Student: The target is a phage ABA sandwich domain-containing protein from Burkholderiales.

Target sequence: MEDRDFLKLAAKAAGLPLSSEWDSAREGILIGEGAGDLKPWNPLADNGEALQLAVTLRLWLHVEKYGASARRPGDAWLGCEAHKYGGIEAATRRAIVRVAAAIGKEQ

Starting nanobody, numbered sequentially: EVQLVESGGGVVQPGGSLRLSCAASGFTDIIFLMYWYRQAAGIERELIASIFSPGAADYVDSVKGRFTISRDNSENTMYLQMNSLRAEDTGLYYCASYDSSRISVDLEENLYWGQGTLVTVSS

In silico complex, binder last:
């Protein structure tokens, strides 16, 4: 499963109005309801978008030296190792997006 | 090759105790996140406990206070101490470890699994 597939499912989980398009120049999927309203969205690359995604979904986070994990209450923790993803911030964003994508898959 | 091998299962009376072990081999790095699951006959596997590399642990409500997960990173081994066992704790107990290099939205498809060790609680 590729990153844009995770982002589409995460957007679905957050109730964002997803376009089916990827914007390579802005490095994100396009969110919005018309050509004049489209914005790029990539919580894998943007701390603020990742934080807002976690807040919207009420995720639990566990961040430590070796990695970061996320979950909904009642679900198993889903973790990402810092060394695999270029540091703890990137691992945290990825853990958030992967949990959000799992939620979106259920919908 | 990554392997997880559970041991310590057996037959015990209600109120009794068992200690399960999970020996992990074939990993090149510290295992960030490990789990215990159990499966009673005729139902899906259920998560019961998880433990992070620094030792922080989490439990489902049905085992909280009775079960204790722990790990020994120097031996690459995880343990489950099960006390005050009940008939409903009967089942096949699996250890599992998370591998974030696997790419599925279904968590269980991202896990390495042991073969399981059987716990039977009966009078």
């Amino acid at each position: 499963m590729e990153d844009r597939d995770f982002l589409k499912l995460a957007a679905k989980a957050a109730g964002l109005p997803l376009s089916s398009e990827w914007d390579s120049a802005r490095e994100g999927i396009l969110i919005g309801e018309g050509a004049g309203d489209l914005k790029p969205w990539n919580p894998l690359a943007d701390n603020g978008e990742a934080l807002q995604l976690a807040v919207t979904l009420r995720l639990w986070l566990h961040v430590e030296k070796y990695g970061a994990s996320a979950r909904r209450p009642g679900d198993a923790w889903l973790g990402c190792e810092a060394h695999k993803y270029g540091g703890i911030e990137a691992a945290t964003r990825r853990a958030i997006v992967r949990v959000a994508a799992a939620i979106g898959k259920e919908q | 090759e990554v392997q997880l091998v559970e041991s310590g299962g057996g037959v015990v009376q209600p109120g009794g105790s068992l200690r399960l072990s999970c020996a992990a081999s074939g990993f090149t790095d510290i295992i960030f996140l490990m789990y215990w699951y159990r499966q009673a006959a005729g139902i899906e596997r259920e998560l019961i406990a998880s433990i992070f590399s620094p030792g922080a642990a989490d439990y489902v409500d049905s085992v909280k206070g009775r079960f204790t997960i722990s790990r020994d990173n120097s031996e690459n081994t995880m343990y489950l101490q099960m006390n005050s066992l009940r008939a409903e704790d009967t089942g096949l107990y699996y250890c599992a470890s998370y591998d974030s290099s696997r790419i599925s939205v279904d968590l269980e498809e991202n896990l390495y699994w042991g073969q399981g060790t059987l716990v039977t609680v009966s009078s």

Tutor: All structures and binding effects here are computed, and would need experiments to confirm them.

Student: After the Y35W swap in the binder, does binding go down?

Tutor: Yes, predicted binding goes down. Y35 in CDR1 hydrogen-bonds to the backbone of target W77. Tryptophan is bulkier and lacks the hydroxyl, so it may lose that bond, though this candidate cannot be placed reliably. The start remains our reference, the best design so far.

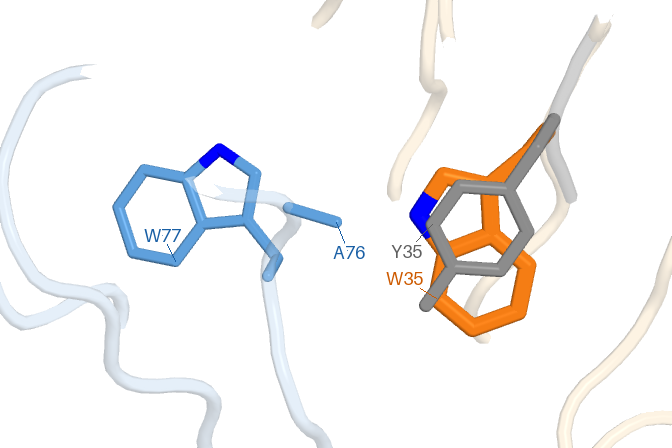
Y35W near target A76 and W77, with the old side chain gray, the new one orange and target residues blue. The close-ups each come from a single predicted structure, whose polar contacts are dashed; only those that persist from model to model count as bonds in the text.

Student: Does F32T/Y98K leave affinity intact?

Tutor: No, predicted affinity drops sharply. F32 in CDR1 lies against target E64, Y66, G67, A68 and G79, and Y98 in CDR3 against target L78 and G79. Removing both rings plausibly costs packing, but the new arrangement is uncertain.

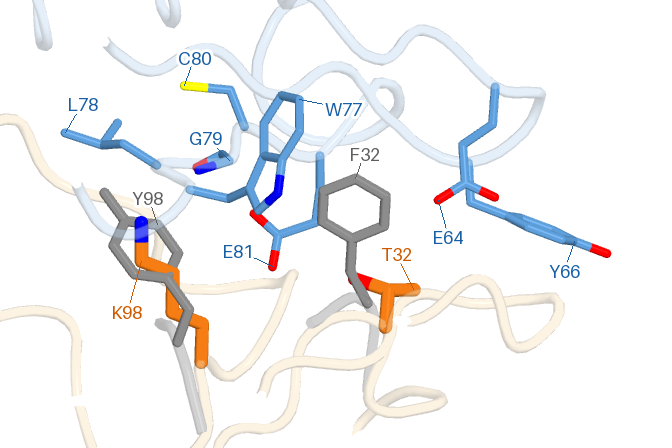
F32T/Y98K overlaid on the reference pose, near target E64, Y66, L78 and G79.

Student: Does S100T/I103F make this a weaker binder?

Tutor: Yes, it is predicted to be much weaker. In the reference's CDR3, S100 hydrogen-bonds to target E81 and, through its backbone, target Y85, while I103 rests on target M1 and F6. Both swaps add bulk, but without a dependable structure, crowding is only a guess.

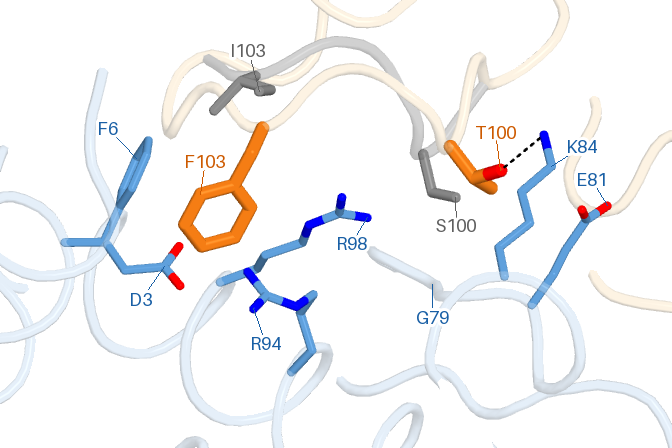
S100T/I103F near target F6, E81, K84 and R98.

Student: With S100T/V105T, does binding fall?

Tutor: Yes, computed binding falls steeply, and no clear binding mode emerges. V105 in CDR3 normally nestles among target M1, F6, A101 and K105. Threonine would bring a hydroxyl into that largely greasy patch, although S100T could also be responsible.

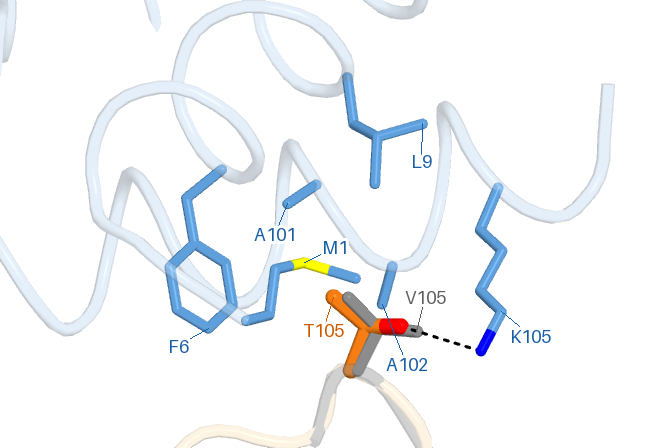
V105T near target M1, F6, A101 and K105.

Student: Is affinity preserved with L33V/D99A?

Tutor: No, a large drop is predicted. L33 in CDR1 leans on target W77, while D99 in CDR3 only grazes target K84. The shorter valine might not reach the tryptophan, but the candidate's contacts are unresolved and neither swap is isolated.

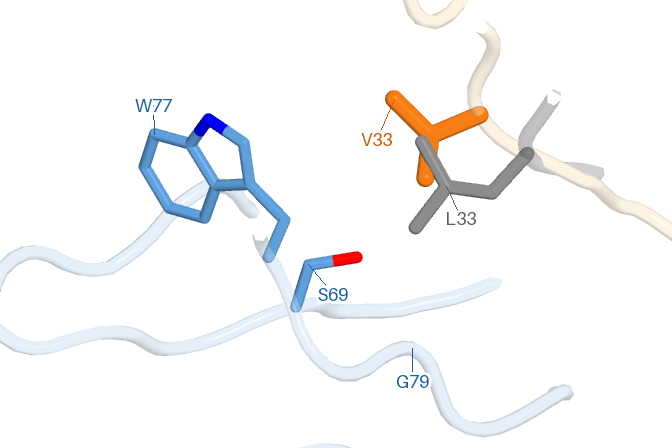
L33V near target S69, W77 and G79.

Student: Does F52S/L107I weaken the binder?

Tutor: Yes, greatly, by the prediction. F52 in CDR2 covers target H62, S69 and W77, and L107 in CDR3 touches target A76. Serine may be too small to replace the ring, though there is no trustworthy complex to check.

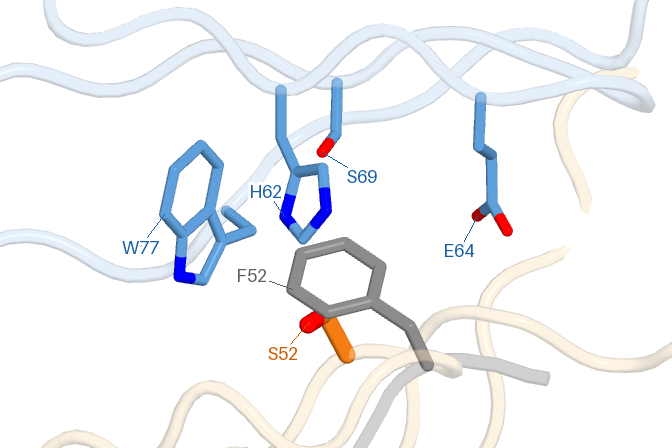
F52S near target H62, E64, S69 and W77.

Student: After Y35R/I103L, does binding go down?

Tutor: Yes, predicted binding goes far down, with no settled placement. The binder gives up the tyrosine that bonds to target W77 and reshapes the side chain on target M1 and F6. Either could matter, and the start is still the reference.

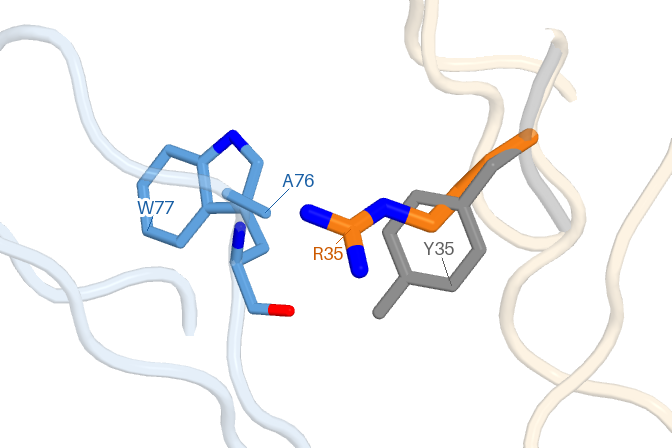
Y35R overlaid on the reference pose, near target A76 and W77.

Student: Does Y98Q leave affinity intact?

Tutor: Predicted affinity actually increases. Where tyrosine lies against target L78 and G79, glutamine keeps the G79 contact and hydrogen-bonds to its backbone. A slimmer side chain may fit this strand better. Binder S100 loses its backbone bond to target Y85 but meets target K84, and binder V105 reaches target A102. This becomes the reference.

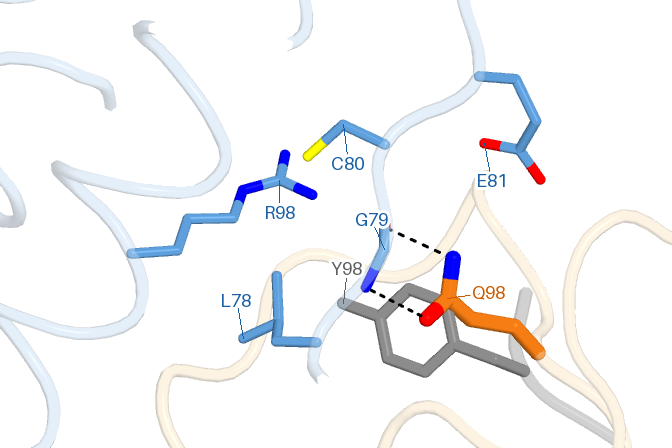
Y98Q near target L78, G79, C80 and E81.

Student: Does Y35I/L107M make it a weaker binder?

Tutor: Yes, it is expected to be far weaker. Isoleucine's side chain cannot replace the tyrosine's bond to target W77, and methionine alters the residue beside target A76. The modelled complex is too uncertain to apportion the loss.

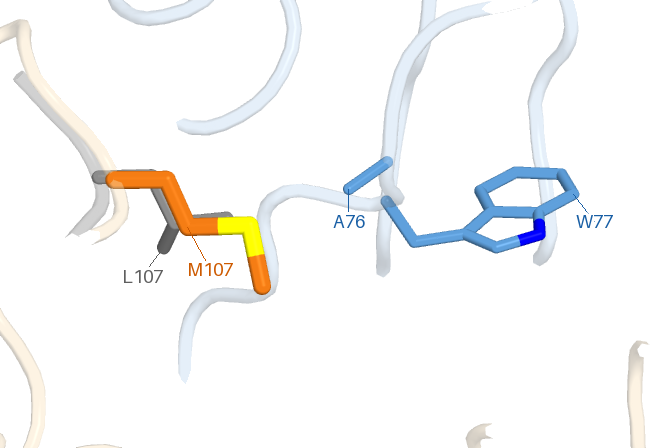
L107M near target A76 and W77.

Student: With F52E/I103D, does binding decrease?

Tutor: No, predicted binding goes up instead. Binder E52 trades the ring's packing on target S69 and W77 for hydrogen bonds to target H62 and S69. Binder I103 only skims the target in this reference, whereas D103 sits against target F6 and forms a salt bridge with target R98.

These gains seem to outweigh the nearby like charges of target E64 and D3, and the loss of binder D58's bond to target W77 and binder L107's contact with target A76. Both swaps join Y98Q in the reference.

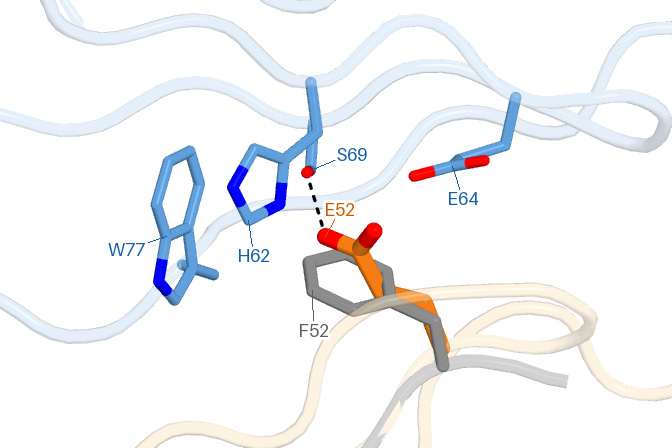
F52E near target H62, E64, S69 and W77.

Student: Does affinity hold with D103I/V105P?

Tutor: No, computed affinity drops. Binder P105 keeps valine's partners and adds target A102. Binder I103 contacts target M1 and F6 but forfeits the salt bridge to target R98. That loss is a plausible cause, though proline could also constrain the loop.

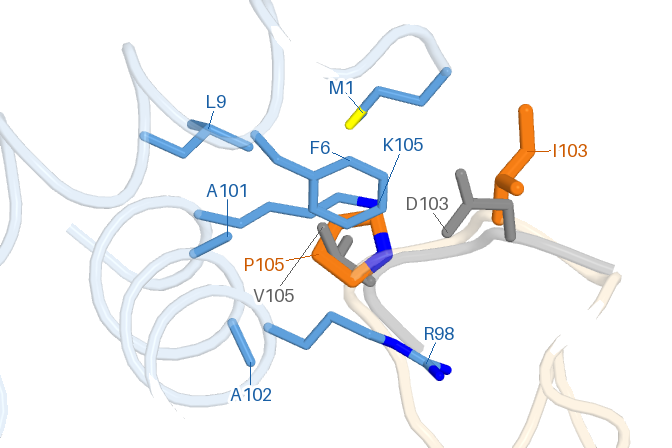
D103I/V105P near target M1, F6, R98 and A102.

Student: Does F32T alone weaken binding?

Tutor: Yes, predicted binding is weaker. The phenylalanine spreads across target E64, G67, A68, S69 and G79, while threonine merely brushes target E81. Small residues such as glycine and alanine leave a strand's backbone accessible, which probably suits a broad, flat ring.

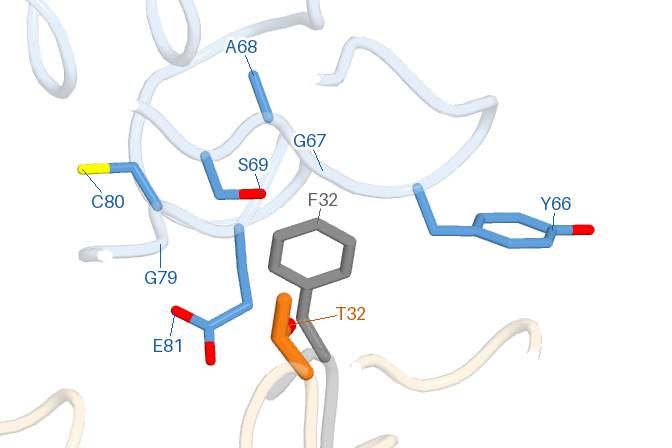
F32T near target G67, A68, S69, G79 and E81.

Student: After P54G/Q98L, does binding go down?

Tutor: No, it is predicted to rise. In CDR2, P54 hardly meets target E64, but G54 makes a backbone hydrogen bond to it, plausibly because glycine has the amide hydrogen that proline lacks. Binder L98 stays against target G79 without glutamine's hydrogen bond.

Elsewhere, binder D103 gains a salt bridge to target R94, binder F32 reaches target E81, and binder L107 replaces L33 against target L78. Neither swap can take sole credit, and both enter the reference.

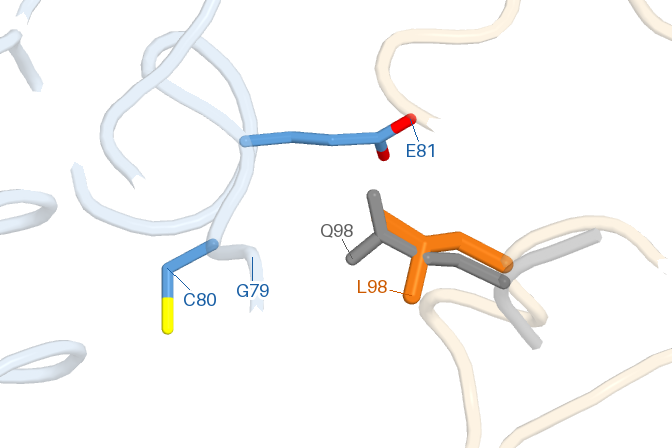
Q98L near target G79, C80 and E81.

Student: Does E52A leave affinity intact?

Tutor: No, modelled affinity drops. Alanine loses glutamate's hydrogen bonds to target H62 and S69 and scarcely reaches target H62 and E64. Binder L33 also comes off target W77. Removing the like charge beside target E64 apparently does not compensate.

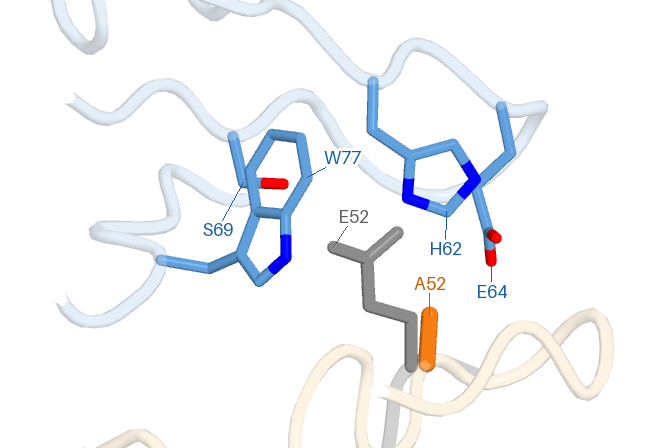
E52A near target H62, E64, S69 and W77.

Student: Does F32Y/E52L give a weaker binder?

Tutor: Yes, a much weaker one is predicted. Binder Y32 keeps most of the ring's packing and adds hydrogen bonds to target G67, A68 and S69. Binder L52 touches target H62 and E64 but loses glutamate's bonds. The contacts alone do not explain so large a drop, though burying the new hydroxyl may cost more than its bonds return.

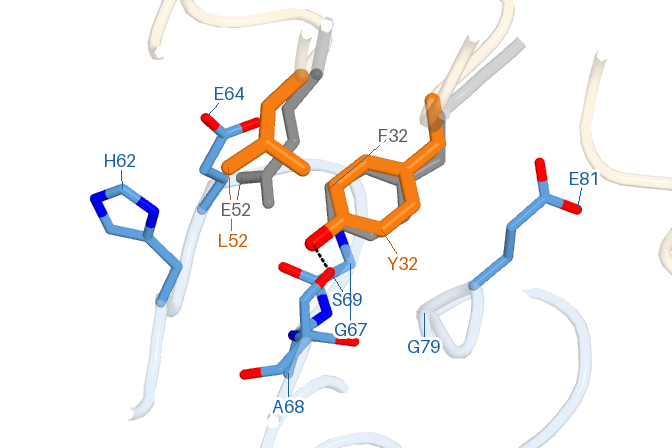
F32Y/E52L near target H62, E64, G67, A68 and S69.

Student: With Y35W/V105W, does binding fall?

Tutor: Yes, predicted binding falls a long way. Binder W35 loses the backbone bond to target W77 and makes only glancing contact. Binder W105 gains target A102 but leaves target F6, and binder D103 loses its backbone bond to target M1. The large rings may prevent close seating.

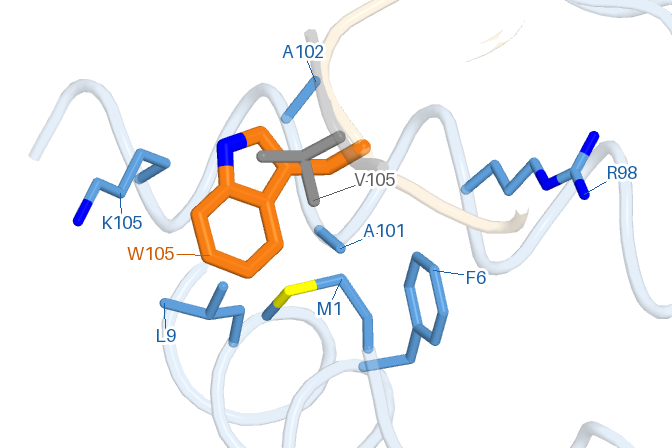
V105W near target M1, F6, A101, A102 and K105.

Student: Is affinity intact after L98V?

Tutor: Yes, computed affinity is about the same. Valine retains little of leucine's contact with target G79, suggesting that this packing contributes little. Binder F32 loses target E81, while binder S100 gains target K84. The reference keeps leucine.

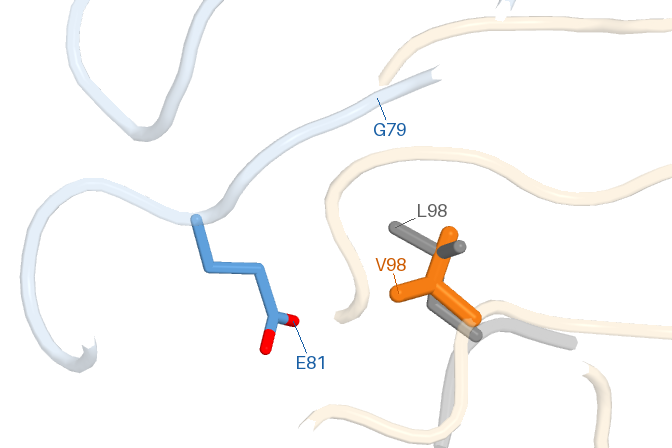
L98V near target G79 and E81.

Student: Does E52H make this a weaker binder?

Tutor: No, predicted binding is essentially unchanged. Histidine keeps the hydrogen bond to target S69 and lies against target H62, E64 and W77. Losing the bond to target H62 may be offset by relief of charge repulsion and by binder D58 bonding to target W77 again. The reference keeps glutamate.

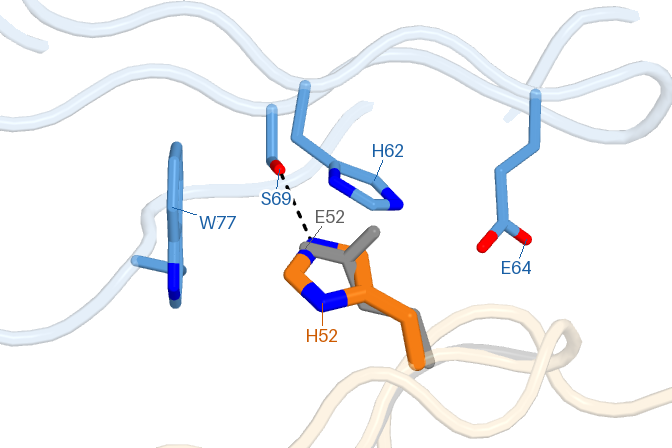
E52H near target H62, E64, S69 and W77.

Student: Which candidate is best overall?

Tutor: The one carrying F52E/P54G/Y98L/I103D, which has a confidently modelled interface and is predicted to bind far better than the start.

Its sequence: EVQLVESGGGVVQPGGSLRLSCAASGFTDIIFLMYWYRQAAGIERELIASIESGGAADYVDSVKGRFTISRDNSENTMYLQMNSLRAEDTGLYYCASLDSSRDSVDLEENLYWGQGTLVTVSS

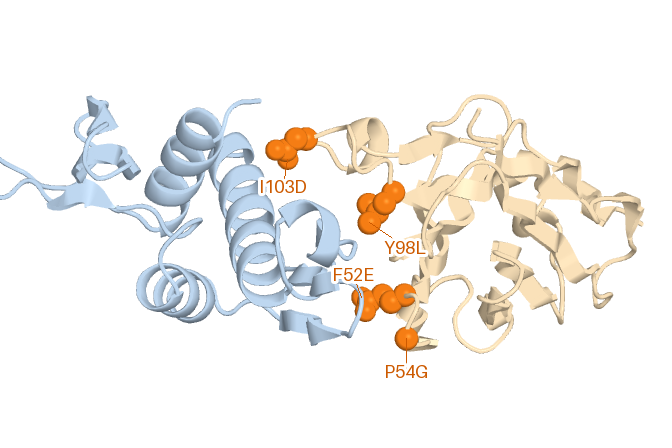
The whole final complex, with the target pale blue, the binder pale orange and side chains that differ from the start as orange spheres.

Student: What does this target want from a binder?

Tutor: Along the target's strands, the predictions favor binder F32 as a flat cover and binder Y35 bonding to the backbone of neighboring target W77. At binder position 52, they favor a polar side chain long enough to reach target H62 and S69, with glutamate and histidine about equal. At binder position 98, glutamine outranks tyrosine, and leucine or valine serves alongside G54, whose backbone bonds to target E64.

At the target's helices, they favor a design with binder D103 facing target R94 and R98, and compact, nonpolar V105 against target M1 and F6. Those preferences, like G54, rest on paired swaps.

They argue against threonine at binder position 32, tryptophan at 35 and alanine at 52, each unfavorable alone. Every pair that changes binder Y35, S100 or V105 also loses ground, and extra hydrogen bonds do not by themselves ensure better predicted binding.